Substitutions in a nanobody designed against a Nocardioides anti-sigma factor antagonist

The site on this anti-sigma factor antagonist from Nocardioides poses a mixed chemical problem. An exposed β-strand offers backbone hydrogen bonds, and a neighboring helix presents both acidic and basic side chains, with nonpolar surface between the two. A binder has to pair with the strand and cover that surface while accommodating the charges around it. All structures and binding effects described here come from computation, and none has been measured.

Target sequence: MQTTRTFTMAVSGDLDLEGALRLREAVCRQLAPDVAADVTMDLTDVRFIDCSGVGALLWTRRRVRDSGGTLVLSGGNRSVTRLLHPLGLSAVLSETRRLA

Starting nanobody (VHH) sequence: QVQLVESGGGSVQAGGSLRLSCAASGKTDSITALGWFRQAPGKEREGVAALDIVGNITYYADSVKGRFTVSLDNAKNTVYLQMNSLKPEDTALYYCAAQVTYRGRMLDPEDYDYWGQGTQVTVSA

The two are predicted to dock like this:
């Protein structure tokens, strides 16, 4: 019986409409219904994010939580972290902000 | 239809670095993901790092996060694994693998179609 998987997903490029769709598909492939996963999503190389990208990140957090695991966001440039802060995602990014 | 050849393995002291290379040939335009796996004596093969080419996402096992970096040189059809801050527990036979049918989990060896012969990495205390 597989208990909990732990891995990092490093995302690069733009988290716009197309990037968000690719991210959602990737998350679906990585998460099995009966296996909890603790996922770190590294946003260090994300250049741009819009509402579609934010939606994909919020969706991912819910999907990971529903599997029994935890999503941690790390990295991100200033524009990414400022967009995520009002949505309650900034606490994790502030831990890694100096490294981005 | 795809051939993979690893190189760059060797012996190094703990704290050192190595860069592994995997040259792909054959029908390389069909590759959807490239992964690095390792197998230590008496252990099962485990995923280390992978590049999801379709999703443009890189995956790392927790045990190597922050120490290992995967990258791709498309012009040379070569994927690299830069291994920094090596530890004795990183000692293993390292394999390159390619997926040509976009599916499954990127660090799961059962989802990869083509495999290299492996290159040995030995890290001494």
């Amino acid at each position: 019986m597989q208990t909990t998987r732990t891995f990092t997903m490093a995302v690069s490029g733009d988290l716009d409409l197309e990037g968000a769709l690719r991210l959602r598909e990737a998350v679906c492939r990585q998460l099995a219904p009966d296996v909890a996963a603790d996922v770190t999503m590294d946003l260090t190389d994300v250049r741009f994010i819009d509402c579609s990208g934010v939606g994909a990140l919020l969706w991912t957090r819910r999907r990971v939580r529903d599997s029994g695991g935890t999503l941690v966001l790390s990295g991100g440039n200033r524009s990414v972290t400022r967009l995520l802060h009002p949505l309650g995602l900034s606490a994790v990014l502030s831990e890694t902000r100096r490294l981005a | 239809q795809v051939q993979l050849v690893e190189s760059g393995g060797g012996s190094v002291q703990a704290g050192g670095s190595l860069r592994l290379s995997c040259a792909a040939s054959g029908k390389t335009d069909s590759i959807t993901a490239l992964g690095w796996f390792r197998q230590a004596p008496g252990k099962e093969r485990e995923g280390v790092a992978a590049l999801d080419i379709v999703g443009n996402i890189t995956y790392y096992a927790d045990s190597v996060k922050g120490r290992f970096t995967v990258s791709l040189d498309n012009a040379k059809n070569t994927v690299y694994l830069q291994m920094n801050s090596l530890k004795p527990e990183d000692t293993a036979l390292y394999y390159c693998a390619a997926q040509v049918t976009y599916r499954g989990r990127m660090l799961d060896p059962e989802d990869y179609d083509y495999w290299g012969q492996g290159t040995q990495v030995t890290v001494s205390a």

Residues are numbered sequentially along each chain, without an antibody numbering scheme. In the starting model, binder Thr58 and Tyr60 form backbone hydrogen bonds with target Ala10 and Thr8. Binder Ile57 lies against target Met9 and Leu23, and binder Tyr59 against target Phe7, Met9 and Gln30. CDR3 reaches target Arg5, Arg29 and Gln30. Each variant is built from, and compared with, the best design so far, and its substitutions are dropped unless stated otherwise.

Variant 1. G55Y places an aromatic ring in CDR2, where glycine only grazes target Arg22. The variant scores far below the starting design. Tyr55 rests against Arg22, Glu25 and Ala26 of the target helix, so added contact does not ensure a better result. The loop may depend on glycine's small size or backbone freedom.

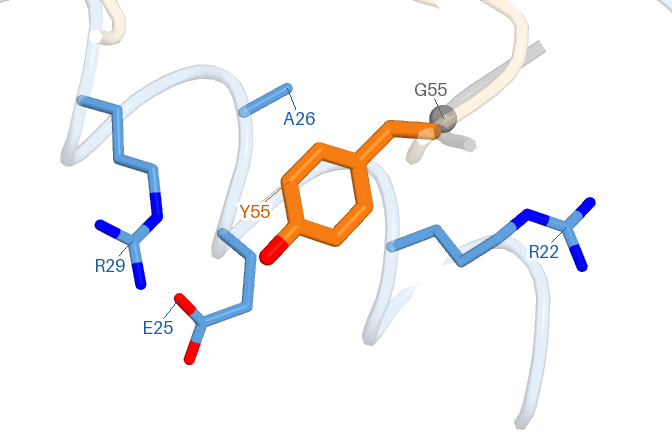
G55Y beside target Arg22, Glu25, Ala26 and Arg29, with the old side chain in gray, the new one in orange and target residues in blue. Each close-up shows one of several predicted models, with close polar atoms joined by dashes; only those that persist from model to model count as bonds in the text.

Variant 2. T58I replaces a CDR2 threonine whose backbone hydrogen-bonds to that of target Ala10. Predicted affinity is higher, and Ile58 is carried forward. The same backbone bond persists and no new contact appears, so the contacts do not explain the gain. Chemically, the substitution exchanges a hydroxyl for hydrocarbon while keeping a β-branched shape.

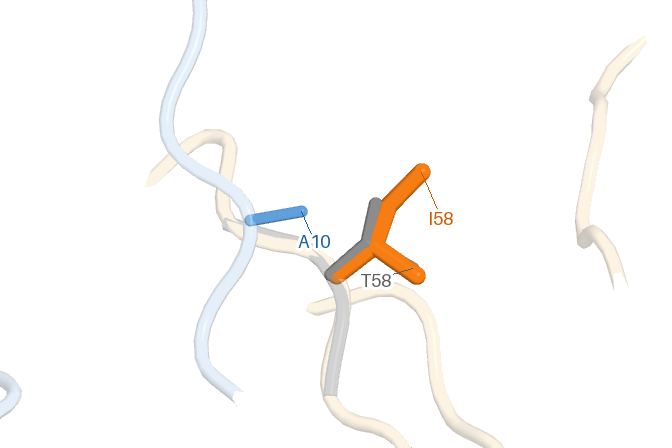
T58I shown with target Ala10.

Variant 3. G55Y is now made alongside Ile58, with the glycine again in marginal contact with target Arg22. It is computed to be unfavorable. Tyr55 covers target Arg22, Glu25 and Ala26 and hydrogen-bonds to Glu25, while the backbone of binder Val54 bonds to Arg22. However, binder Gly104 loses its hydrogen bond to target Gln30, and binder Arg105 leaves target Arg5 and Gln30. Making room for the ring may displace CDR3.

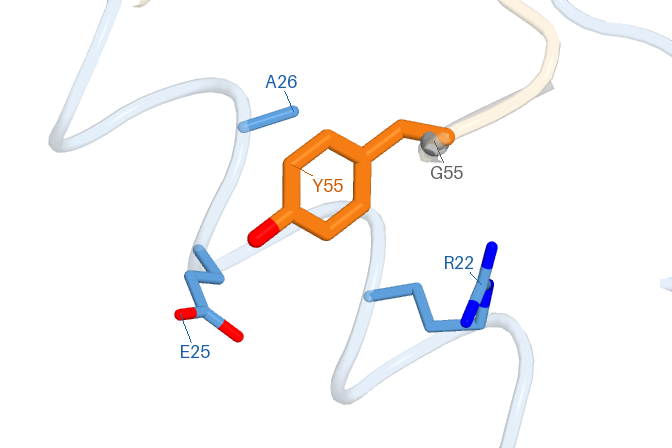
G55Y shown with target Arg22, Glu25 and Ala26.

Variant 4. R103W and M106Q alter CDR3, where Arg103 brushes target Arg29 and the Met106 backbone hydrogen-bonds to target Gln30. The pair is predicted to destabilize the complex greatly. Trp103 lies against Arg29, and Gln106 keeps the backbone bond and adds packing on Gln30, but binder Gly104 loses its bond to Gln30. A shifted loop is a plausible cause, although this variant cannot assign it to either substitution.

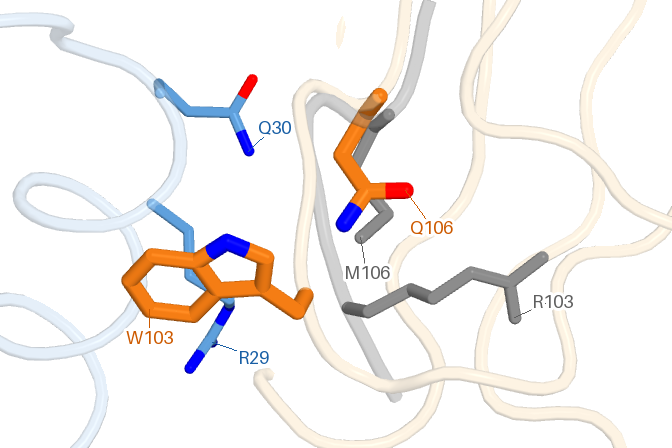
R103W and M106Q shown with target Arg29 and Gln30.

Variant 5. I58L moves the side-chain branch one carbon outward at the position that pairs with target Ala10. Predicted affinity is much lower. Leu58 retains the backbone bond, leaving the loss unexplained by contacts. Since the two residues are isomers, shape seems to matter here beyond hydrophobicity.

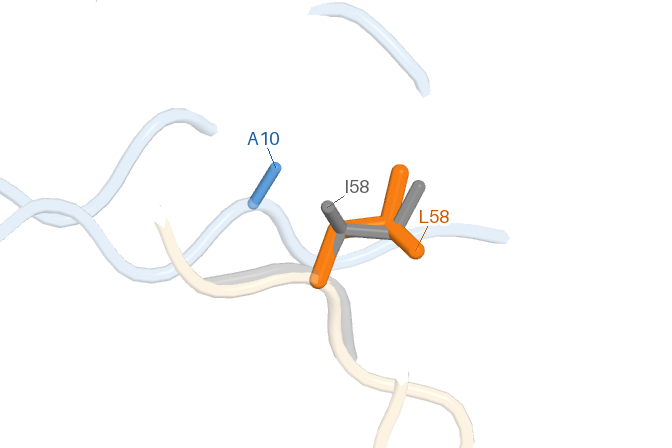
I58L shown with target Ala10.

Variant 6. I58H and M106S introduce polar side chains at binder positions whose backbones bond to target Ala10 and Gln30, respectively. The variant scores far below the best design so far. No reliable binding arrangement emerges, so neither the new contacts nor the individual effects can be read.

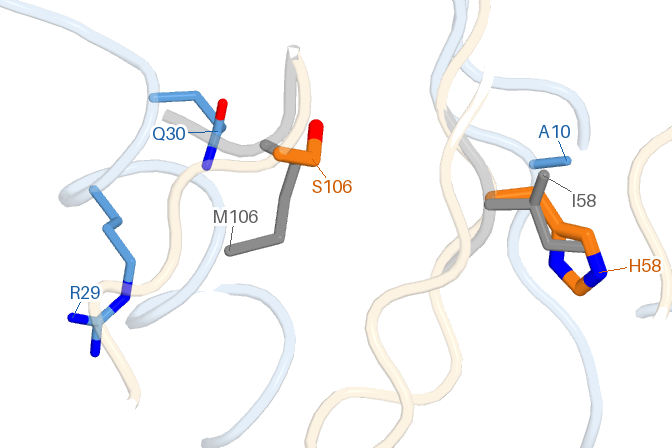
I58H and M106S superimposed on the earlier design's pose, with target Ala10, Arg29 and Gln30.

Variant 7. N56F and Y59F each remove a polar group from CDR2. Asn56 hydrogen-bonds to target Ser12, and Tyr59 sits on target Phe7, Met9 and Gln30. Together they are predicted to be very harmful, and the position of the nanobody becomes uncertain. Phenylalanine cannot supply the hydrogen bonds of either the amide or the hydroxyl, but which loss matters is unresolved.

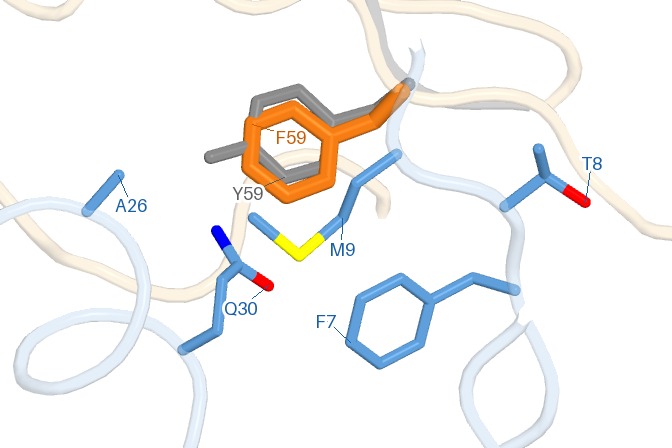
Y59F shown with target Phe7, Thr8, Met9, Ala26 and Gln30.

Variant 8. V54F enlarges a CDR2 residue at the fringe of target Arg22, and I58N places an amide on the residue paired with target Ala10. The combination is computed to be highly unfavorable and yields no dependable model of the complex. Crowding by the ring and asparagine's low preference for strands are both possible causes.

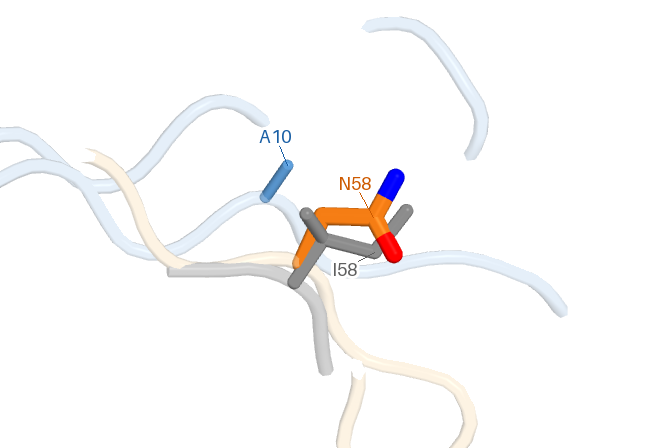
I58N superimposed on the earlier design's pose, with target Ala10.

Variant 9. D52L removes a negative charge from a CDR2 position that makes only slight contact with target Ala26. Predicted affinity falls sharply, and the nanobody cannot be placed with confidence. So small a contact does not account for this. The carboxylate may support the loop's conformation or complement nearby target arginines, and leucine could do neither.

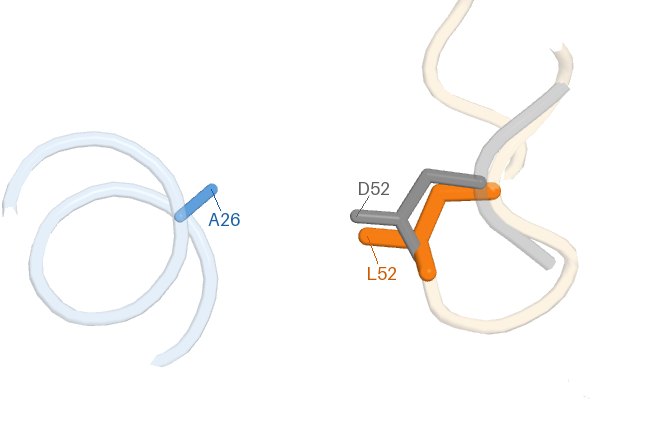
D52L superimposed on the earlier design's pose, with target Ala26.

Variant 10. I57L reshapes the CDR2 side chain resting on target Met9, while G104R adds a long cation where the CDR3 backbone bonds to target Gln30. The variant scores far below the best design so far, without a trustworthy pose. Arginine may be hard to fit near the target's own arginines, though altered packing at binder position 57 could also contribute.

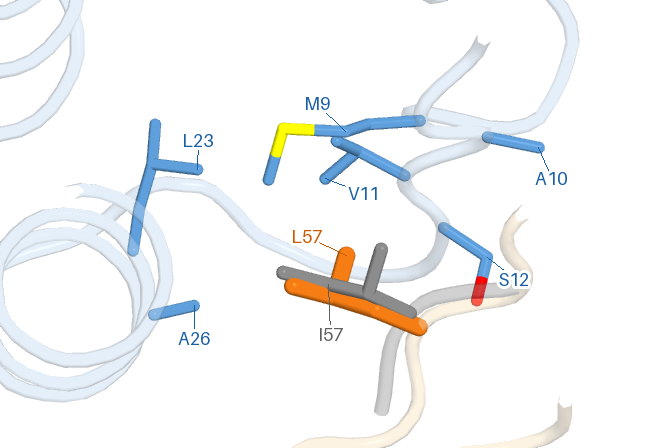
I57L superimposed on the earlier design's pose, with target Met9, Ala10, Val11, Ser12, Leu23 and Ala26.

Variant 11. R103W is made alone, replacing the arginine that skims target Arg29. It is predicted to be harmful. Trp103 also makes little contact with Arg29, and binder Arg105 loses its packing on target Arg5, suggesting that the ring disturbs CDR3 for little return. The larger drop in variant 4 implies that M106Q adds a cost in that combination.

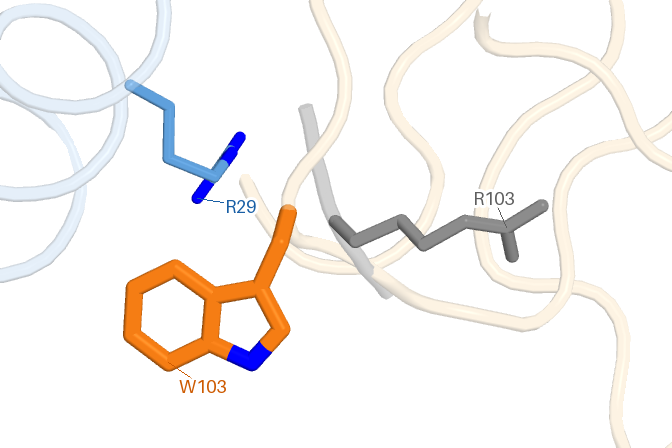
R103W shown with target Arg29.

Variant 12. I58W puts the largest aromatic side chain on the binder residue that pairs with target Ala10. Predicted affinity is lower. The backbone bond survives, but the indole gains no clear contact, so extra nonpolar bulk appears to offer nothing here.

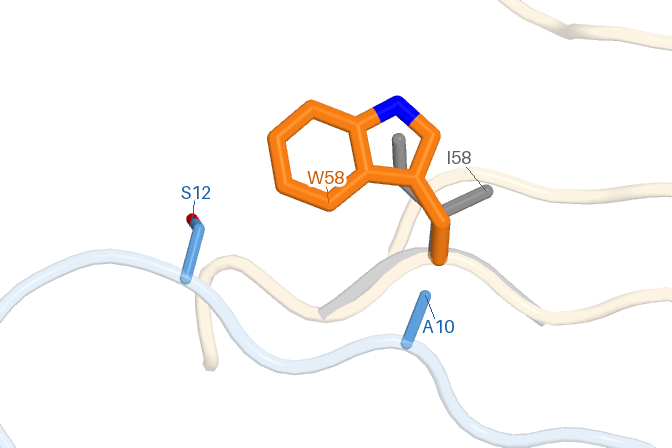
I58W shown with target Ala10 and Ser12.

Variant 13. I57V shortens by one carbon the binder side chain lying on target Met9. The substitution is predicted to destabilize the complex. Val57 still contacts Met9, and binder Asn56 gains a hydrogen bond to the backbone of target Ser12. The smaller side chain probably fills the space between strand and helix less completely.

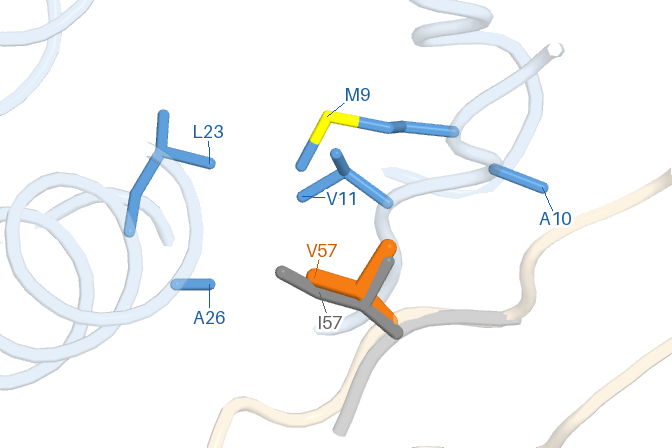
I57V shown with target Met9, Ala10, Val11, Leu23 and Ala26.

Variant 14. Y102R exchanges a CDR3 ring that rests on target Arg29 for a positively charged side chain. The variant scores above the best design so far and replaces it, so Arg102 joins Ile58. Arg102 keeps the packing on Arg29 and forms a salt bridge with target Glu25, one helical turn away. That attraction apparently outweighs the repulsion between the two arginines.

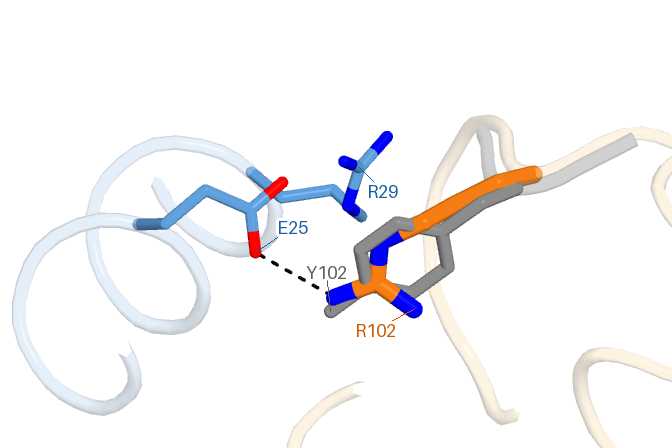
Y102R shown with target Glu25 and Arg29.

Variant 15. Y59K replaces the binder ring covering target Phe7, Met9 and Gln30, and G104N adds a side chain to the glycine bonded to Gln30. The pair is computed to be strongly unfavorable, and no well-defined complex results. Lysine seems poorly suited to this largely nonpolar patch, and asparagine may constrain CDR3, but their effects are not separated.

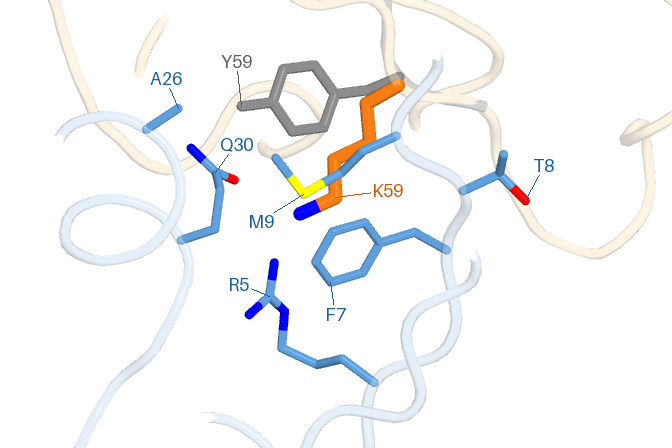
Y59K superimposed on the earlier design's pose, with target Arg5, Phe7, Thr8, Met9, Ala26 and Gln30.

Variant 16. Y59L offers an aliphatic side chain in place of the tyrosine on target Phe7, Met9 and Gln30. Predicted affinity is much lower. Leu59 reaches the same residues, binder Asn56 gains a backbone hydrogen bond with target Ser12, and binder Lys65 leaves target Thr8. This single substitution suggests that nonpolar contact is insufficient and that the patch prefers tyrosine's flat ring, its hydroxyl or both.

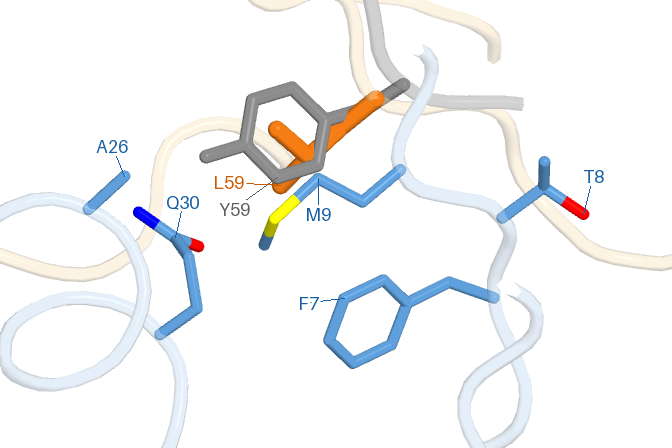
Y59L shown with target Phe7, Thr8, Met9, Ala26 and Gln30.

Variant 17. G55P rigidifies the CDR2 backbone at the edge of target Arg22, and Y59S removes the ring from target Phe7, Met9 and Gln30. This combination is predicted to be very harmful and leaves the binding geometry unresolved. Both positions have already fared poorly when changed alone, so either substitution could be responsible.

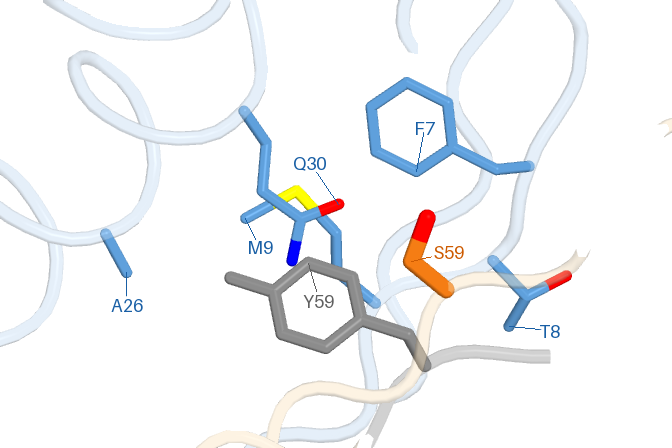
Y59S shown with target Phe7, Thr8, Met9, Ala26 and Gln30.

Variant 18. I58L is revisited with Arg102 present, again at the residue whose backbone pairs with target Ala10. It scores far below the best design so far. As in variant 5, the backbone bond remains and the contacts give no explanation, but the leucine penalty now holds in both backgrounds.

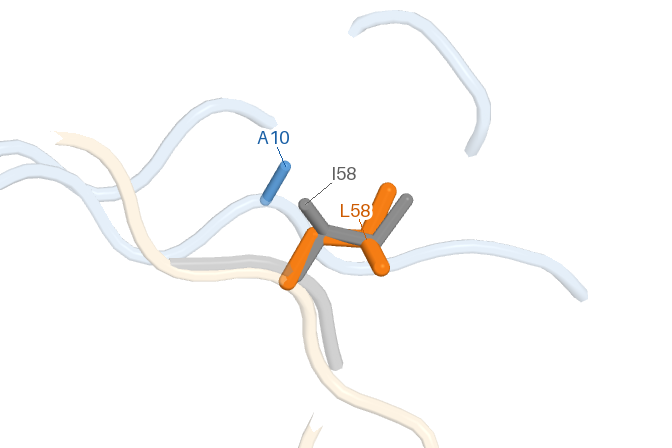
I58L shown with target Ala10.

Variant 19. I58R adds a positive charge at the binder position paired with target Ala10. R105Y removes one from CDR3, where Arg105 lies against target Gln30 and the like-charged Arg5. The pair is predicted to stabilize the complex, and both substitutions are kept. Arg58 preserves the backbone bond, packs against Ala10 and forms a salt bridge with target Asp45. Tyr105 rests on target Arg5 and Phe7, while binder Lys65 loses contact with target Thr8. The new ion pair and the relief of repulsion are both plausible contributors, and neither is tested alone.

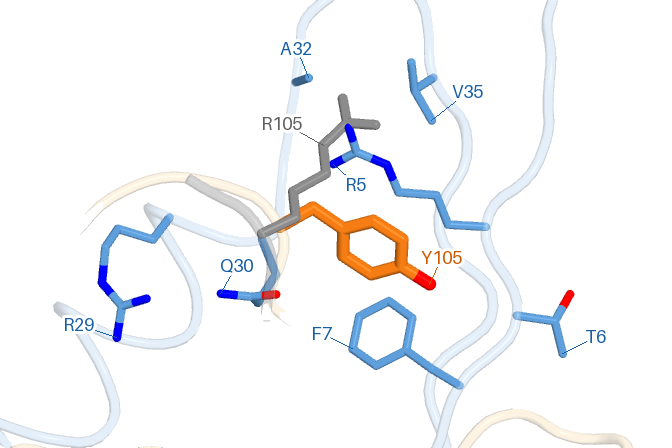
R105Y shown with target Arg5, Thr6, Phe7, Arg29, Gln30, Ala32 and Val35.

Variant 19 is the best design overall. It differs from the start by T58R, Y102R and R105Y, scores far above it and has a confidently modelled interface.

Final sequence: QVQLVESGGGSVQAGGSLRLSCAASGKTDSITALGWFRQAPGKEREGVAALDIVGNIRYYADSVKGRFTVSLDNAKNTVYLQMNSLKPEDTALYYCAAQVTRRGYMLDPEDYDYWGQGTQVTVSA

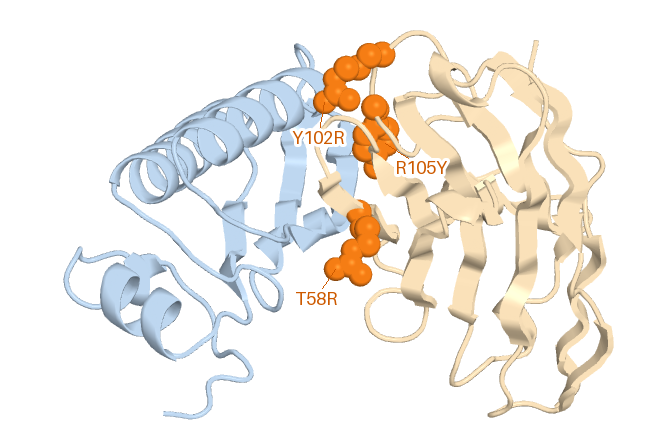
The final complex, with the target in pale blue, the binder in pale orange and side chains that differ from the start as orange spheres.

For this target, the predictions favor a binder that pairs its backbone with the exposed strand, through positions 58 and 60 to target Ala10 and Thr8, while the backbones of binder Gly104 and Met106 engage target Gln30. The nonpolar center is best served by isoleucine at binder position 57, on target Met9, and tyrosine at 59, across target Phe7, Met9 and Gln30. Binder Asn56 adds a hydrogen bond to target Ser12.

Around this center, the predictions favor matched charges. Binder Arg102 meets target Glu25, and binder Asp52 forms a salt bridge with target Arg29 in the final model, which may explain its sensitivity to substitution. Arginine at binder position 58, reaching target Asp45, and neutral tyrosine at 105, beside target Arg5 and Phe7, are supported as a pair. The computed results argue against tyrosine in place of binder Gly55, tryptophan at 58 or 103, valine at 57, and leucine at 52, 58 or 59. They also caution against contacts gained at the expense of CDR3's hold on target Gln30.